Client: The target is thiosulfate:glutathione sulfurtransferase: MAGAPTVSLPELRSLLASGRARLFDVRSREEAAAGTIPGALNIPVSELESALQMEPAAFQALYSAEKPKLEDEHLVFFCQMGKRGLQATQLARSLGYTGARNYAGAYREWLEKES

The starting antibody Fv, numbered sequentially along each chain, is: VH: EVQLVESGGGLVQPGGSLRLSCAASGFTFSNFIMNWVRQAPGKGLEWVGEILIEALGYTTHYAESVKGRFTISRDDSKNSLYLQMNSLKTEDTAVYYCARLEPPLLPGAKTDYDTNPWGQGTTVTVSS VL: DIVMTQTPLSLSVTPGQPASISCKSSQSLLQGNGKYVLNWVLQKPGQSPQRLIYEGTKRSSGVPDRFSGSGSGTDFTLKISRVEAEDVGVYYCMQSIDTTTFGQGTKLEIK

Modelled complex:
């Protein structure tokens, strides 16, 4: 079984600086409330399948953000240590989001190097 | 049958090094995060560290007590897990277990997680 | 790290009677997928550890149905409906959300 595509911290920095990526924190709501990567939308991994399959208006109502489009090129998923982010990326890609990638360094790396 | 077999334990002086191996069989080794767990004489179980799967870059994480001294590696082509222990201390004396503690991460992987193998352990004694 | 606290640390039970072991975590063990990353492990005298319960409530293959796990959030319980002589040993709860931590263990003895 092949792994999911990844994004490195340098590439993530570049994408965020240029505004080209949408970043998804797939940790629990409690984890994300304690701190997240700036600009990330929190969608716990247990909700992700439903979230990506719901109507865009429902997504907007629930998450206060635009639902990602299938053609979006830089959909970046992350969690605390990489495990849930991998699962999320595989799920999104299975639903047709071919631009989904995993920030495998995850929030632990972000805190160590960006705080 | 799922099996994990540790080897490489022995007697070593403080400051010394030792390399432990774990041979896995009976399951798709590359699908699983692998762990080292140790147990000092008369004490409880202590997690030593983990190594993730290829899809996560084989990233390693360690307990604070061993960070910087121990290195975990794996060879998926040989179904093998390794623990390189450097700068050993007397408090590292323990039985070291190879363990599969978590379900597989990748979708479509077979769900053989309901068996939970631990190895038989290999003893490391750090003494003058 | 997530601290796992077991009570009691020692338990002496008459054969045939129930036993109950509590495990409390310093943070919720709920994964984003709605499952708990909580295992119960038994180490019988002179043996390596063996997993009894995973995901808080599910028995591993070969584990008798007198063992059951329950709980949610930060509070989890392992129950043995009728203790048998073969159940002696040390019981550990453990979590693996990010890193892995174990409780201190509960030694079960026959009275």

Consultant: All structures and effects discussed here come from computation, not from experiment.

Client: What does the heavy chain (HC) mutation A55G do?

Consultant: It is predicted to be tolerated, but brings no gain and is not kept. In CDR-H2, alanine only grazes target G3 and A4, and glycine stays just as loosely near the target's N-terminus, so the methyl group seems to contribute little.

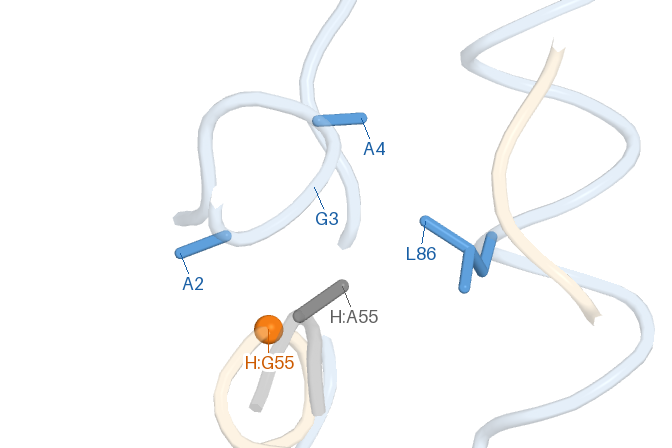
HC A55G near target A2, G3, A4 and L86, with the old side chain gray, the new one orange and target residues blue. The close-ups each come from a single predicted structure, whose polar contacts are dashed; the text goes by what most predictions agree on, which may be fewer bonds.

Client: And HC E102G, in CDR-H3?

Consultant: Predicted binding is about the same, so the parent sequence stays. The salt bridge to target K83 disappears, while HC L105 gains a backbone hydrogen bond to target Q90, which may compensate.

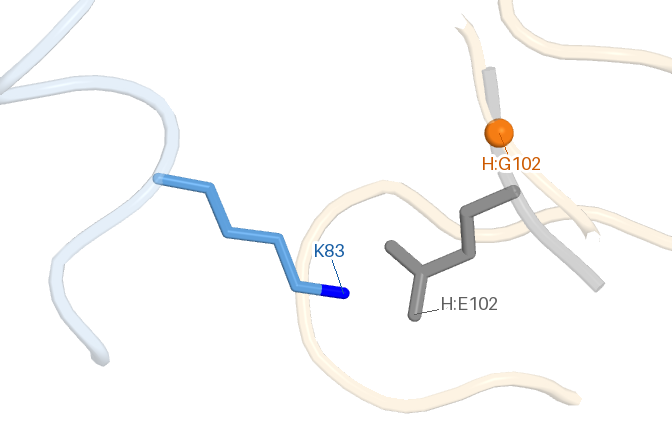
HC E102G beside target K83.

Client: What about HC L56F together with light chain (LC) I97R/D98E?

Consultant: That is computed to be highly unfavorable. In the parent sequence, HC L56 rests against target L86, LC I97 brushes target K83 and R84, and LC D98 forms a salt bridge with that arginine. The variant cannot be placed reliably on the target, and no single mutation can be blamed.

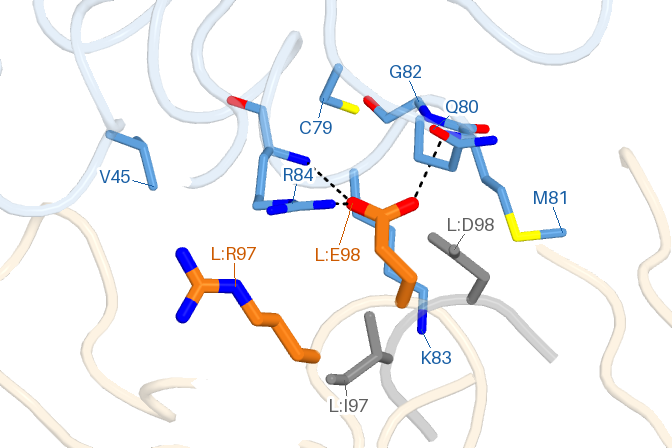
LC I97R/D98E with target V45 and the stretch from C79 to R84.

Client: How does LC N33L fare?

Consultant: It is expected to be a stronger binder and becomes the parent sequence. This CDR-L1 position trades a faint contact with target V45 for an equally faint one with E49, which does not explain the gain.

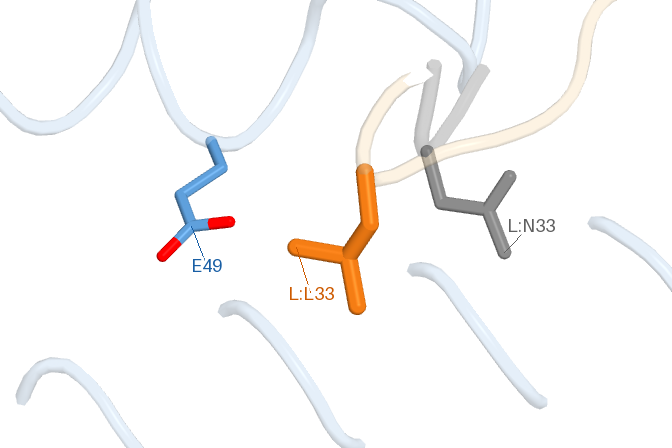
LC N33L near target E49, with the old binder laid onto the new pose.

Client: What happens with LC D98K?

Consultant: It gives a large predicted loss. The CDR-L3 aspartate lies against target Q80 and M81, makes a backbone hydrogen bond to K83 and pairs with R84, despite sitting near the acidic E31. Lysine yields no dependable pose, plausibly because it cannot reproduce the fit of a short acid beside that arginine.

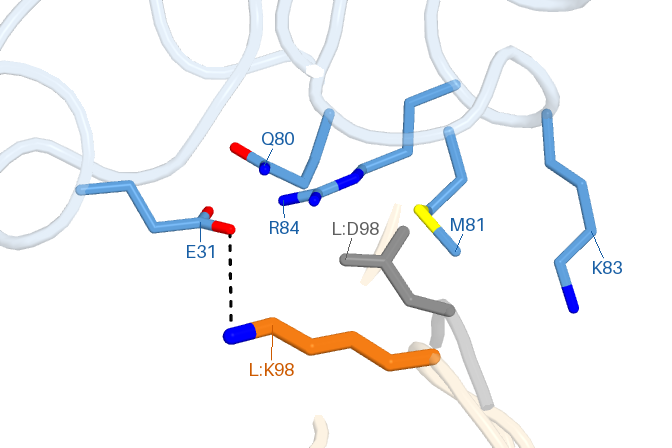
LC D98K among target E31, Q80, M81, K83 and R84.

Client: Does LC G32S change anything?

Consultant: It is computed to be neutral and is left out. Glycine skims target V45 and S46, and serine skims only S46, so the added hydroxyl apparently finds no useful partner.

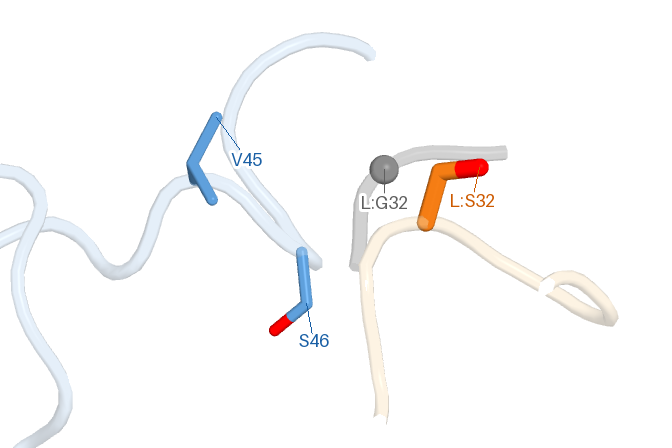
LC G32S beside target V45 and S46.

Client: The next trial combines HC L56Y/L106P with LC I97T. What comes of it?

Consultant: The variant is predicted to bind far more weakly. Beforehand, HC L56 sits against target G82 and L86, HC L106 lightly touches the target's N-terminus, L86 and Q90, and LC I97 leans on target R84. Afterward, the pose is too uncertain to read. Extra bulk, a constrained loop or lost packing could each contribute.

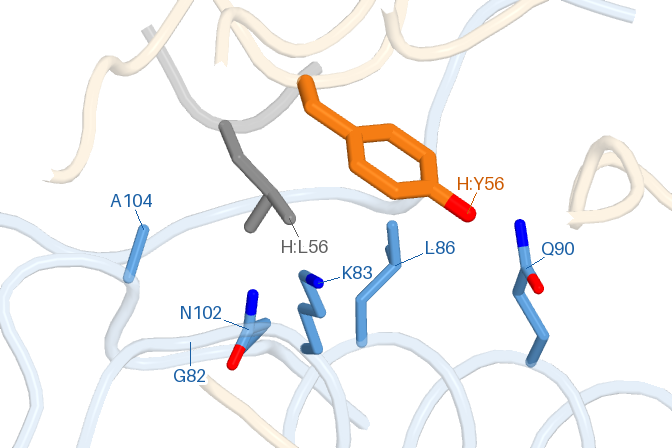
HC L56Y with target G82, K83, L86, Q90, N102 and A104.

Client: And HC I53R, in CDR-H2?

Consultant: It is predicted to be tolerated, without displacing the parent sequence. Isoleucine just reaches target L86, whereas arginine finds no lasting partner, and the pose shifts. Packing is gained by HC E50 on target K83, HC A55 on Q90 and HC L56 on Q87, but lost by HC I33 on target K83, HC L56 on G82 and HC H61 on M81. These changes seem to cancel.

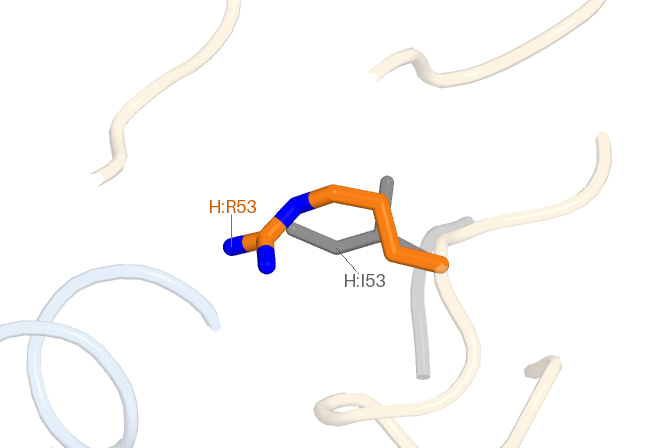
HC I53R, with the old binder laid onto the new pose and no target residue close enough to draw.

Client: What of HC L105T/L106P with LC L33D?

Consultant: This set is predicted to be damaging. HC L105 loses its packing against target L86 and Q87, leaving threonine just brushing Q90. Proline at HC 106 stays peripheral, and LC D33 has no stable contact. Losing the leucine's nonpolar surface may matter, but the trial does not isolate it.

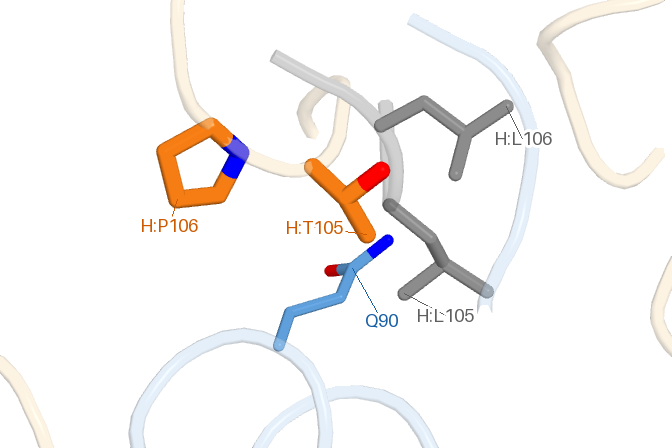
HC L105T/L106P near target Q90, with the old binder laid onto the new pose.

Client: How about LC D98W?

Consultant: It is expected to be a much weaker binder. No trustworthy pose emerges, and tryptophan cannot replace the salt bridge to target R84. Together with the lysine result, this suggests the site needs aspartate's small size, its charge or both.

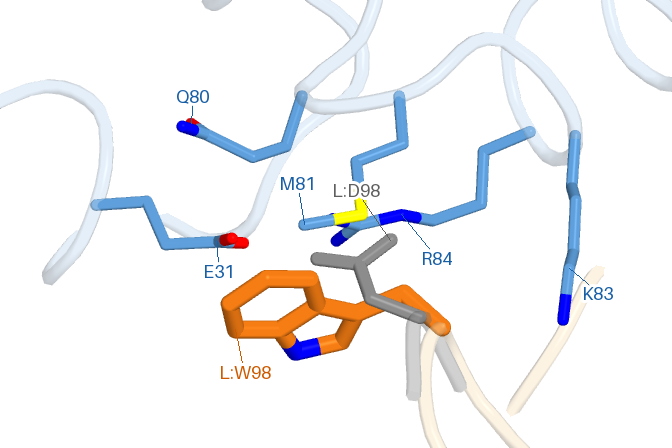
LC D98W among target E31, Q80, M81, K83 and R84.

Client: What does HC P107I do in CDR-H3?

Consultant: It is predicted to bind more tightly and joins LC N33L in the parent sequence. Proline barely reaches Q90, on a target helix, while isoleucine packs against it and makes a backbone hydrogen bond to it. Replacing proline frees a backbone NH and relaxes the loop's geometry, which may allow the closer fit.

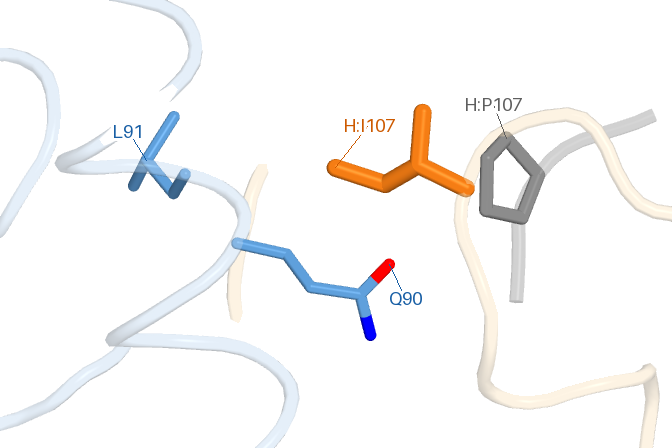
HC P107I beside target Q90 and L91.

Client: And LC Q31D, in CDR-L1?

Consultant: That is computed to be unfavorable. Glutamine lightly touches target V45, S46 and R84, whereas aspartate presses against Q87 and hydrogen-bonds to it. LC G32 and L33 also engage target Q87, while HC L105 loses its packing there. The new contacts may be worth less than the one they displace.

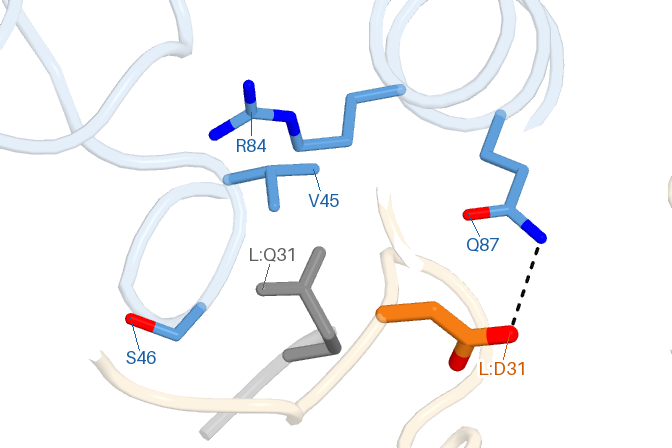
LC Q31D with target V45, S46, R84 and Q87.

Client: What is the effect of LC I97L?

Consultant: No real change is predicted, so isoleucine stays. Both side chains lie against target R84, and their similar size and nonpolar character probably make them interchangeable. An added contact between LC D98 and target Q80 brings no evident benefit.

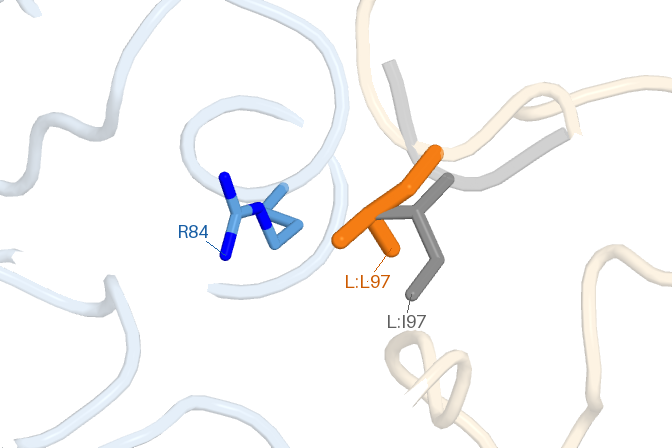
LC I97L beside target R84.

Client: How does HC I33V with LC Q31D/L33R turn out?

Consultant: It is a large predicted gain, and all three mutations enter the parent sequence. Their own contacts are slight: valine at HC 33 loosens the packing on target K83, LC D31 grazes target V45, S46 and Q87, and LC 33 now brushes target Q87 instead of E49.

More happens around them. HC L105 exchanges packing on target Q87 for a backbone hydrogen bond, HC I107 moves its packing from target Q90 to Q87, and LC Q27 gains a hydrogen bond to target E31. Since LC Q31D alone is a predicted loss, context appears to matter, but no one mutation can take the credit.

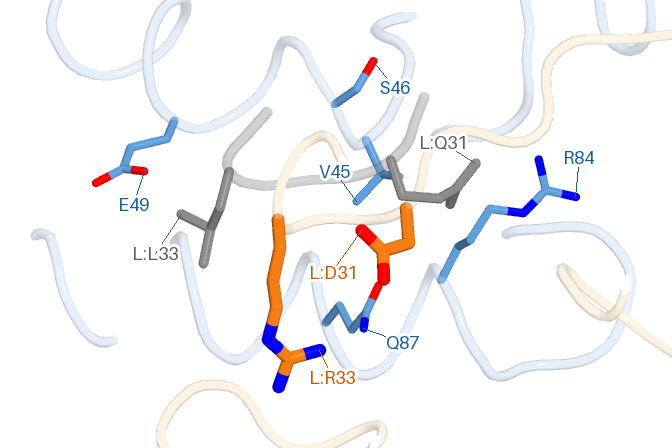
LC Q31D/L33R with target V45, S46, E49, R84 and Q87.

Client: What about LC S28F?

Consultant: Binding is expected to stay level, and the mutation is not carried forward. Serine skims target S28 and E30, while phenylalanine rests against E30. An aromatic ring probably gains little from covering a charged residue.

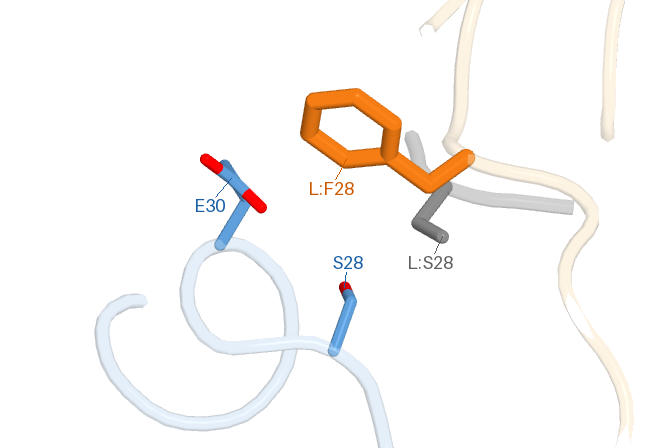
LC S28F near target S28 and E30.

Client: And LC D31Y?

Consultant: It is predicted to be severely damaging. Tyrosine turns aspartate's light touch on target Q87 into packing and a hydrogen bond. Meanwhile, HC I107 shifts its packing from target Q87 and L91 to Q90, and LC Q27 loses its bond to target E31. As with LC Q31D alone, gripping target Q87 from this position seems to compete with CDR-H3.

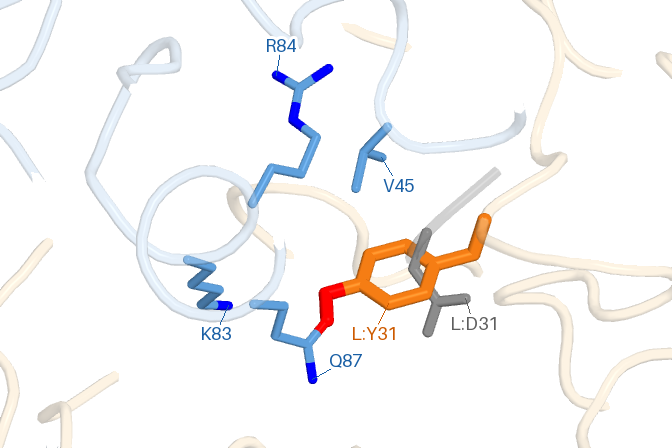
LC D31Y with target V45, K83, R84 and Q87.

Client: Which design is best overall?

Consultant: The one carrying HC I33V/P107I and LC Q31D/N33R relative to the start. It is expected to be a much stronger binder, and its interface is modelled with confidence: VH: EVQLVESGGGLVQPGGSLRLSCAASGFTFSNFVMNWVRQAPGKGLEWVGEILIEALGYTTHYAESVKGRFTISRDDSKNSLYLQMNSLKTEDTAVYYCARLEPPLLIGAKTDYDTNPWGQGTTVTVSS VL: DIVMTQTPLSLSVTPGQPASISCKSSQSLLDGRGKYVLNWVLQKPGQSPQRLIYEGTKRSSGVPDRFSGSGSGTDFTLKISRVEAEDVGVYYCMQSIDTTTFGQGTKLEIK

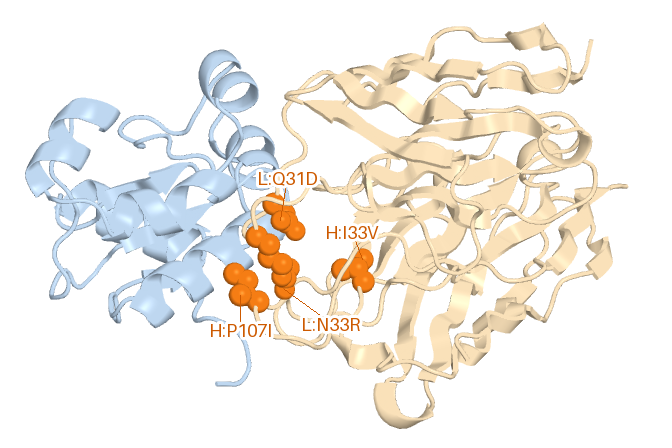
The whole final complex, with the target pale blue, the binder pale orange and side chains that differ from the start as orange spheres.

Client: What does this target want from a binder?

Consultant: The predictions favor acidic and nonpolar side chains around target Q80 to R84. Aspartate at LC 98 is the clearest preference, pairing with target R84 beside isoleucine or leucine at LC 97. HC H61 covers target M81, and HC E50 and E102 pair with target K83, although HC E102 appears dispensable in the starting design.

Along the target helix from L86 to L91, they favor aliphatic side chains and backbone hydrogen bonds, with isoleucine at HC 107 and leucines at HC 56, 105 and 106, though those leucines are only changed in combinations. LC D31 and R33 are favored as a set with HC V33.

They argue against a basic or bulky residue at LC 98, against side chains at LC 31 that crowd target Q87 and, less certainly, against proline at HC 106.